Scientist: The surface this minibinder covers on its target, a Bro-N domain-containing protein from Bacteroidales, is largely helical, with nonpolar side chains flanked by charged ones.

The target reads: MKRDIIKIEENAIRVTGCDVWMSEPELVELFGTTAGAVGSEIKSVLKEEALNAYEVCKCVRLAGGNSTDMYGMEVVIALAFRLNTYPAALLRRWLVRKATTPMRATPPIVIRYKVGCLN

The 67-residue starting binder reads: SRRRHLRLLEELIEEAERSGASELTRKIRRIIYRFLKRSVESGRSTRFARVFSPEFQRELRRRGLAQ

Predicted complex (target, then binder):
Amino acid sequence: MKRDIIKIEENAIRVTGCDVWMSEPELVELFGTTAGAVGSEIKSVLKEEALNAYEVCKCVRLAGGNSTDMYGMEVVIALAFRLNTYPAALLRRWLVRKATTPMRATPPIVIRYKVGCLN
Amino acid sequence: SRRRHLRLLEELIEEAERSGASELTRKIRRIIYRFLKRSVESGRSTRFARVFSPEFQRELRRRGLAQ
Repeated sequence: MKRDIIKIEENAIRVTGCDVWMSEPELVELFGTTAGAVGSEIKSVLKEEALNAYEVCKCVRLAGGNSTDMYGMEVVIALAFRLNTYPAALLRRWLVRKATTPMRATPPIVIRYKVGCLN
Repeated sequence: SRRRHLRLLEELIEEAERSGASELTRKIRRIIYRFLKRSVESGRSTRFARVFSPEFQRELRRRGLAQ
């Protein structure tokens, strides 16, 4: 099973790619909360954001023949804005920066000594 | 104000599709801007809309999309 996931390591967001699919236990671990809270907010996200469940949810077979539900990036991002946990706040800040970062970044050779430099 | 925000969000969605940013960044932007647009359209007060409002305005000014 090939998929990407979002992790928080040392207060930094790590994402392996753009095809994010995460299980409920993985979302519980990511957001530092309970299965009840995650499950309840997933139901609310699917209803309130008018997401097509066939597009953002899938059932994936595990080794041993068991199955688990996986949730797409749209659900994970929506959860970040619904859950009130420290990891959710870290992810929200990272997402806001991604959404608002200027396209034309200043090159890293810019020096911030007395005159400052930047992007 | 509500119609102006919707127009700005549509422009940002289109810009996200054209930008030279990575595929991951473009997907993230597309998802976020569409959620923000839906929040504005529904009139719902959500944590999503509140988190973006001040930074959204600053970014629009930096990009020359707001006067």

How are variants compared?

Colleague: Each faces the incumbent, the best design so far. All structures, and all gains, losses or ties in binding, are computed rather than measured. Changed residues are always the binder's, and those they touch are the target's.

Scientist: Round one is V51N. Val51 rests on target Phe81. What happens?

Colleague: It is predicted to be neutral. Asparagine keeps that contact, so valine seems dispensable.

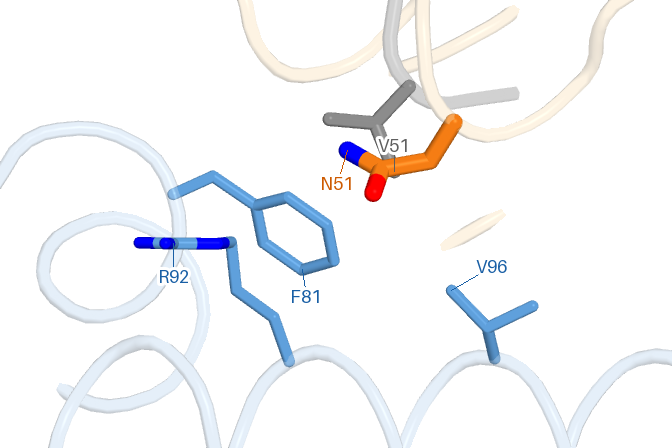
V51N near target Phe81, Arg92 and Val96, with the old side chain gray, the new orange and target residues blue. Throughout, dashed lines are the polar contacts of just the one model drawn; the text follows the consensus of the predictions, so the two can differ.

Scientist: And A16L with F35L? Ala16 has no stable contact, while Phe35 touches Glu49, Leu51, Glu74, Ile77 and Ala78.

Colleague: Computed binding holds level. Leu16 grazes Met103, and Leu35 keeps only Glu49 and Ala78, suggesting the ring is not essential.

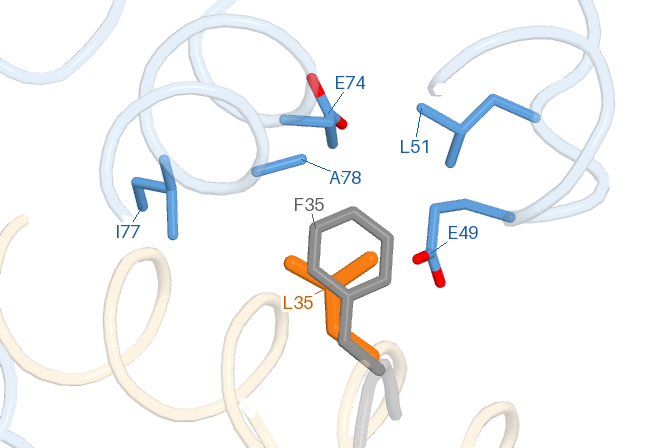
F35L among target Glu49, Leu51, Glu74 and Ala78.

Scientist: What about E55V with E59N? These glutamates only brush Val96 and Thr100, respectively.

Colleague: The pair ties in silico. Val55 lies against Thr100 and Asn59 skims it, so these charges apparently contribute little here.

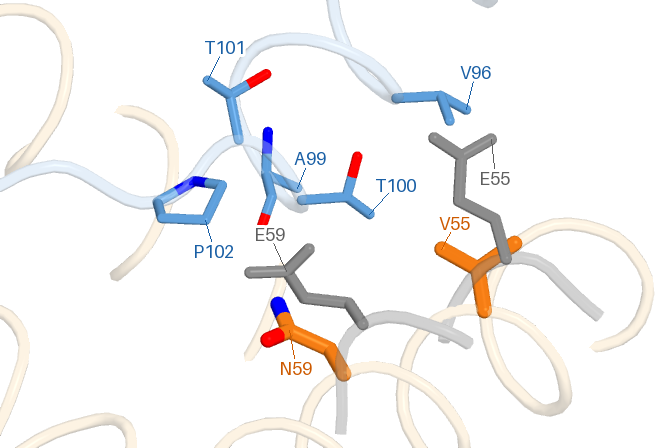
E55V and E59N near target Val96 and Thr100.

Scientist: Round four pairs K27L with F48E. Lys27 touches Met73 and hydrogen-bonds to Cys18's backbone, and Phe48 meets Phe81.

Colleague: Predicted binding is about the same. Leu27 keeps the packing without the hydrogen bond. In a shifted pose, Glu48 forms a salt bridge with Arg82 but nears negatively charged Glu49, so gains and losses may cancel.

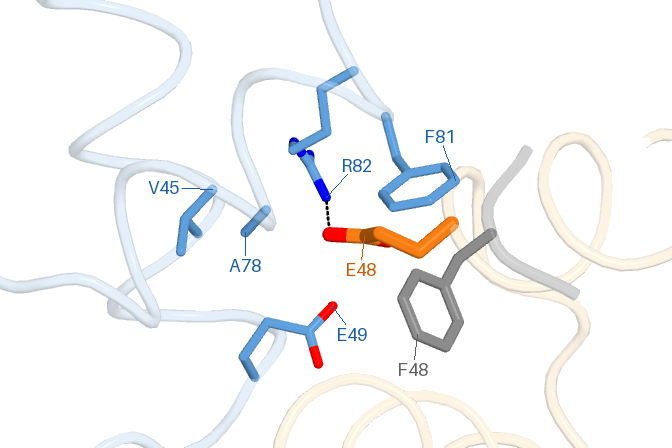
F48E near target Glu49, Phe81 and Arg82.

Scientist: What if that lysine beside Cys18 and Met73 becomes tyrosine, K27Y?

Colleague: That is predicted to bind worse. The binder shifts, with Tyr27 moving to Leu51, Glu74 and Ile77. Binder Glu23 and Leu24 lose Cys18, so the bulky ring may pull this end of helix 2 out of place.

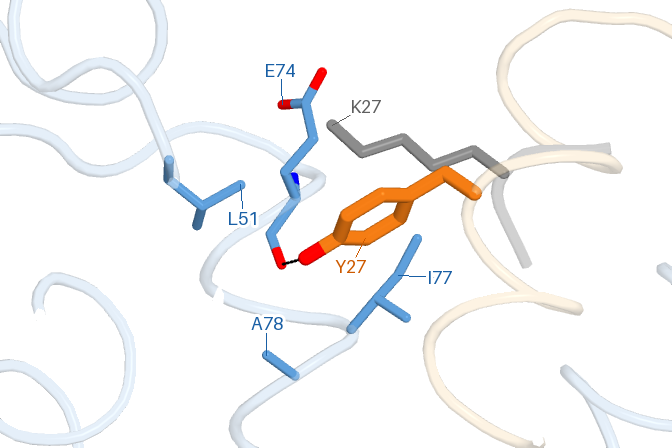
K27Y near target Leu51, Glu74 and Ile77, with the old binder overlaid on the new pose.

Scientist: How do Y33Q and R63E fare? Tyr33 hydrogen-bonds to Ala99's backbone, and Arg63 grazes Thr101 and Pro102.

Colleague: They are predicted to be neutral together. Gln33 has no lasting partner and Glu63 brushes Thr101. Binder Arg29 takes over the bond to Ala99, perhaps compensating.

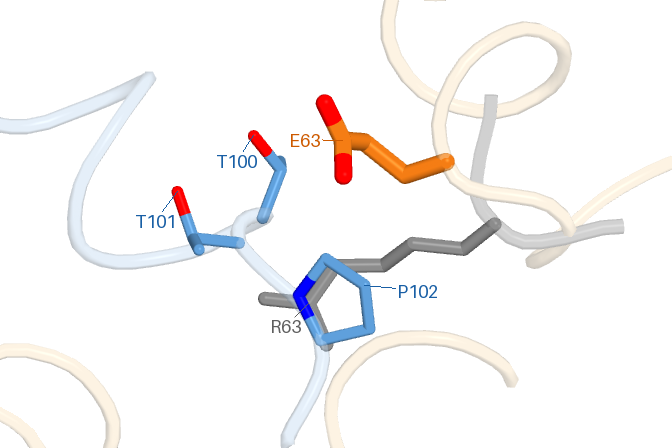
R63E near target Thr101 and Pro102, with the old binder overlaid on the new pose.

Scientist: Next come I28K and E59L. Ile28 sits among Met73, Trp94, Leu95 and Lys98, while Glu59 hardly reaches Thr100.

Colleague: Computed binding goes down sharply, and no reliable pose emerges. Burying a charge among nonpolar residues is the likely cause, although I28K is not tested alone.

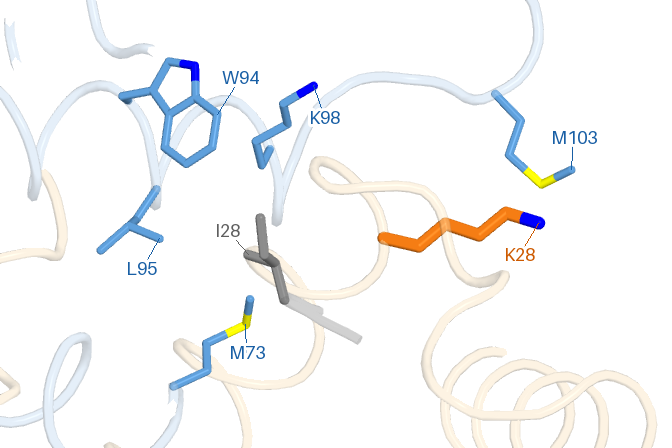
I28K overlaid on the earlier pose, near target Met73, Trp94 and Leu95.

Scientist: And T25Q with I31H? Thr25 skims Lys98, and Ile31 contacts Met73, Glu74 and Ile77.

Colleague: The variant underperforms in silico. The pose moves, Gln25 reaches Met103, and His31 keeps the same neighbors. Polar histidine may suit methionine and isoleucine less well, but either change could be responsible.

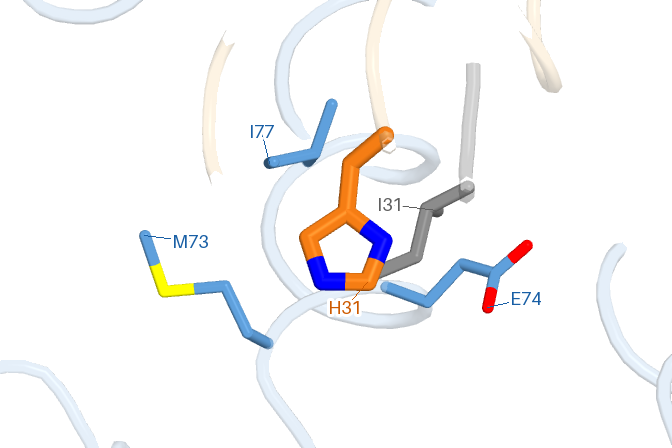
I31H against target Met73, Glu74 and Ile77.

Scientist: Round nine is I32R alone. Ile32 lies against Leu95 and Ala99.

Colleague: It is predicted to be strongly deleterious. The binder cannot be placed with confidence, probably because this nonpolar patch cannot accommodate a long, charged side chain.

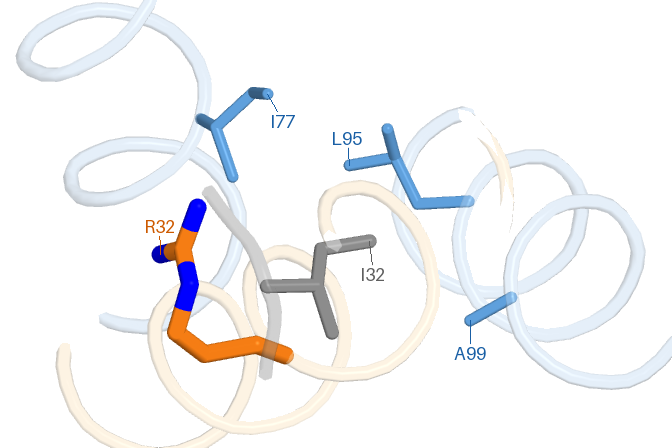
I32R overlaid on the earlier pose, near target Ile77, Leu95 and Ala99.

Scientist: What does R29L do? Arg29 hydrogen-bonds to the backbones of Lys98 and Thr101.

Colleague: It is predicted to bind better and becomes the incumbent. Leu29 settles on Ala99 and the pose adjusts, bringing binder Ala16 and Thr25 onto Pro102 and binder Arg47 into a salt bridge with Glu41. A compact nonpolar side chain may seat the helix better than those hydrogen bonds do.

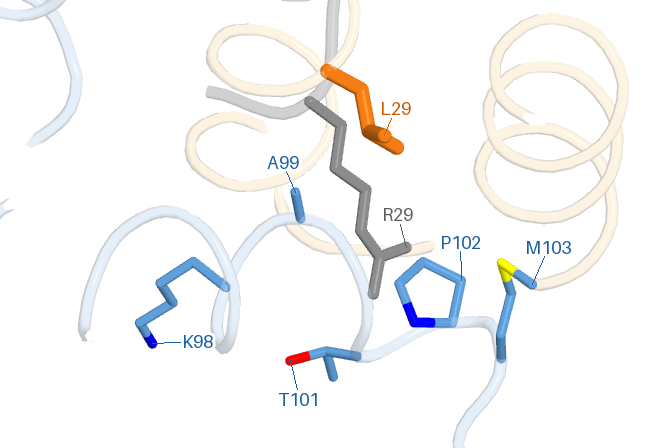
R29L near target Lys98, Ala99, Thr101 and Pro102.

Scientist: From there, what about E59R with R63K? Glu59 now touches Val96 and pairs with Arg97. Arg63 rests on Thr100, near target Arg97 and Arg104.

Colleague: Computed binding barely moves. Arg59 touches Thr100 but faces Arg97's like charge, and Lys63 makes only glancing contacts. The salt bridge appears expendable.

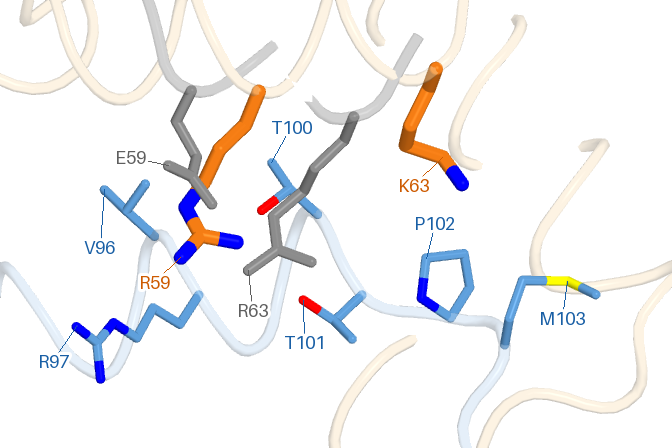
E59R and R63K near target Arg97 and Thr100, with the old binder overlaid on the new pose.

Scientist: Round twelve combines L29F and F48V. Leu29 touches Ala99, and Phe48 touches Ala78 and Phe81.

Colleague: Predicted binding goes down. Both keep their partners and Val48 adds Glu49, but the pose shifts and binder Arg47 loses Glu41. Altered bulk at either position could disturb the fit.

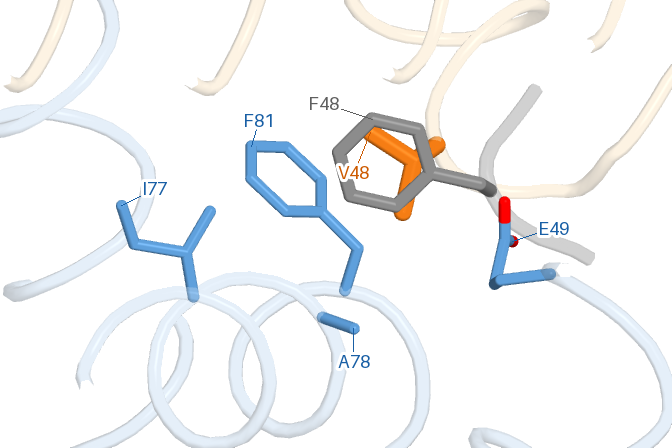
F48V near target Glu49, Ala78 and Phe81.

Scientist: And L24W with R63Q? Leu24 nestles among Val15, Cys18, Met73 and Trp94, with Arg63 on Thr100.

Colleague: That pair is predicted to be deleterious. Gln63 keeps Thr100 and Trp24 adds Gly17, but binder Ile28 loses Trp94. The large ring may crowd its neighbor, though its effect is not isolated.

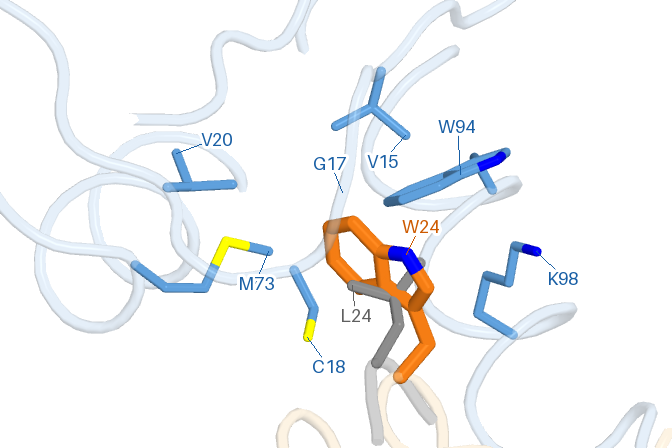
L24W among target Val15, Cys18, Met73 and Trp94.

Scientist: How about L12Y with F35H? Leu12 brushes Ala99, and Phe35 covers Glu49, Leu51, Glu74 and Ala78.

Colleague: It underperforms the incumbent in silico. Tyr12 hydrogen-bonds to the backbones of Ala99 and Thr100, while His35 bonds to both glutamates and leaves Ala78. These bonds may not repay the cost of stripping water from polar groups.

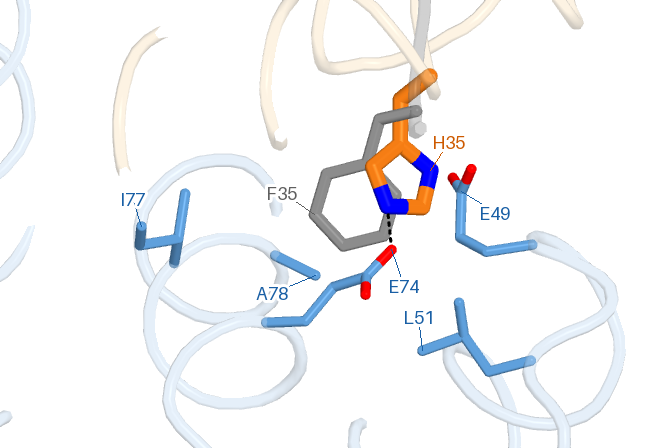
F35H near target Glu49, Glu74 and Ala78.

Scientist: Round fifteen brings I32L and F56A. Ile32 now only grazes Ala99, and Phe56 lies on Val96.

Colleague: Together they are predicted to be beneficial, and both carry forward. Leu32 reaches Phe81, while Ala56 makes no consistent contact. Leucine's different branching may fit this nonpolar patch better, but the credit cannot be divided.

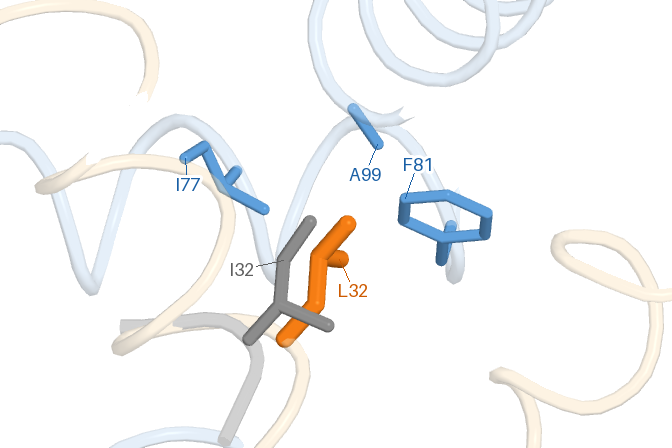
I32L near target Ile77, Phe81 and Ala99.

Scientist: What does L29F do on its own? Leu29 still rests on Ala99.

Colleague: It is predicted to bind worse. Phe29 adds Lys98 and Met103, but binder Leu32 loses Phe81. The ring plausibly props the helix away from that patch.

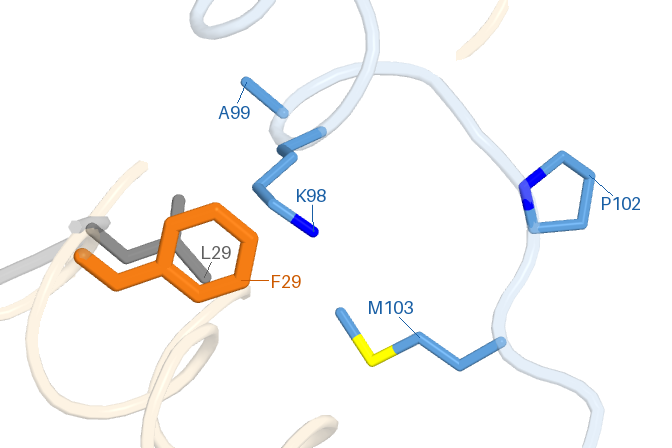
L29F near target Lys98, Ala99 and Met103.

Scientist: And I28Y with R47F? Ile28 retains Met73, Trp94, Leu95 and Lys98, while Arg47 touches Phe81 and like-charged Arg82.

Colleague: Computed binding falls steeply. Tyr28 keeps Leu95 but trades the others for Ile77 and Ala99. Phe47 touches Phe81, which binder Phe48 loses. Tyrosine may be too large for isoleucine's niche, though R47F could contribute too.

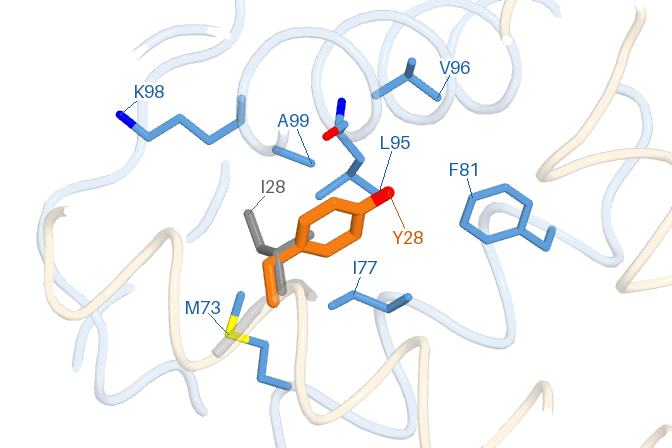
I28Y near target Met73, Ile77, Leu95 and Ala99.

Scientist: What about F35L with A56F? Phe35 covers Glu49, Leu51, Glu74 and Ala78, and Ala56 has no regular partner.

Colleague: This variant is predicted to bind far better, and both changes stay. Leu35 keeps Glu49 and Ala78, the restored Phe56 meets Thr100, and binder Arg47 engages Glu41 and Glu48. A smaller residue at 35 may let the binder settle there. Yet F35L ties in round two alongside A16L, so the gain may depend on Phe56 or the intervening changes.

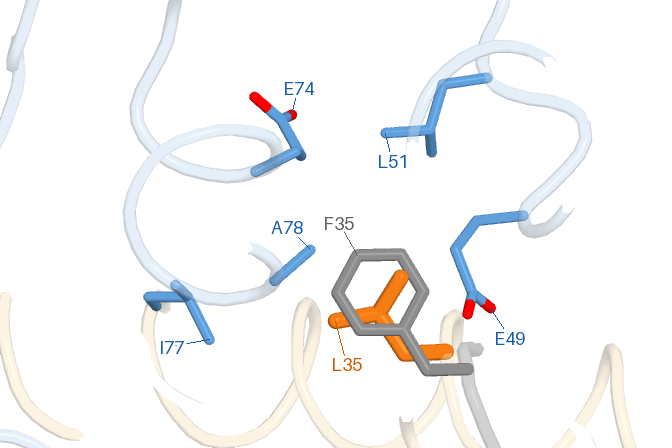
F35L among target Glu49, Leu51, Glu74 and Ala78.

Scientist: Which design is best overall?

Colleague: That one, which far outperforms the start in silico and has a confidently predicted interface. Its net changes are R29L, I32L and F35L.

Its sequence is: SRRRHLRLLEELIEEAERSGASELTRKILRILYRLLKRSVESGRSTRFARVFSPEFQRELRRRGLAQ

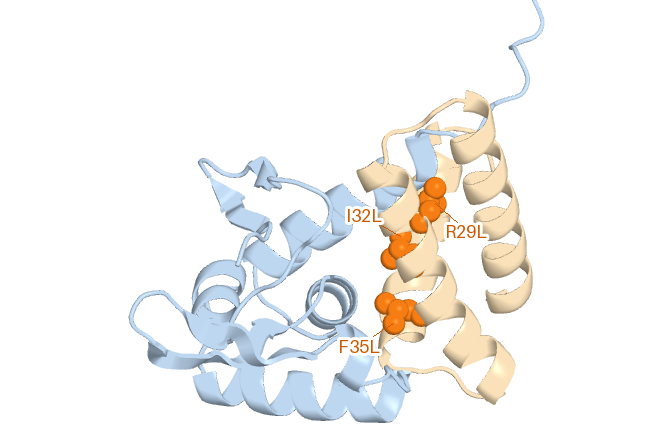
The final complex, with the target pale blue, the binder pale orange and side chains differing from the start as orange spheres.

Scientist: So what does this target want from a binder?

Colleague: The predictions favor medium-sized aliphatic side chains along binder helix 2: Leu24 against Val15 and Cys18, Ile28 among Met73, Trp94 and Leu95, Leu29 on Ala99, Ile31 on Ile77, Leu32 on Phe81, and Leu35 on Ala78. From helix 3, binder Phe48 and Phe52 cover Phe81, and Phe56 meets Thr100. Binder positions 51, 55, 59 and 63 appear more tolerant.

They disfavor positive charge at binder position 32 and aromatic rings at 27 or 29. Paired changes also argue, less firmly, against lysine or tyrosine at 28, tryptophan at 24, and histidine at 31 or 35. A well-fitted nonpolar face seems to matter more than extra hydrogen bonds or larger side chains.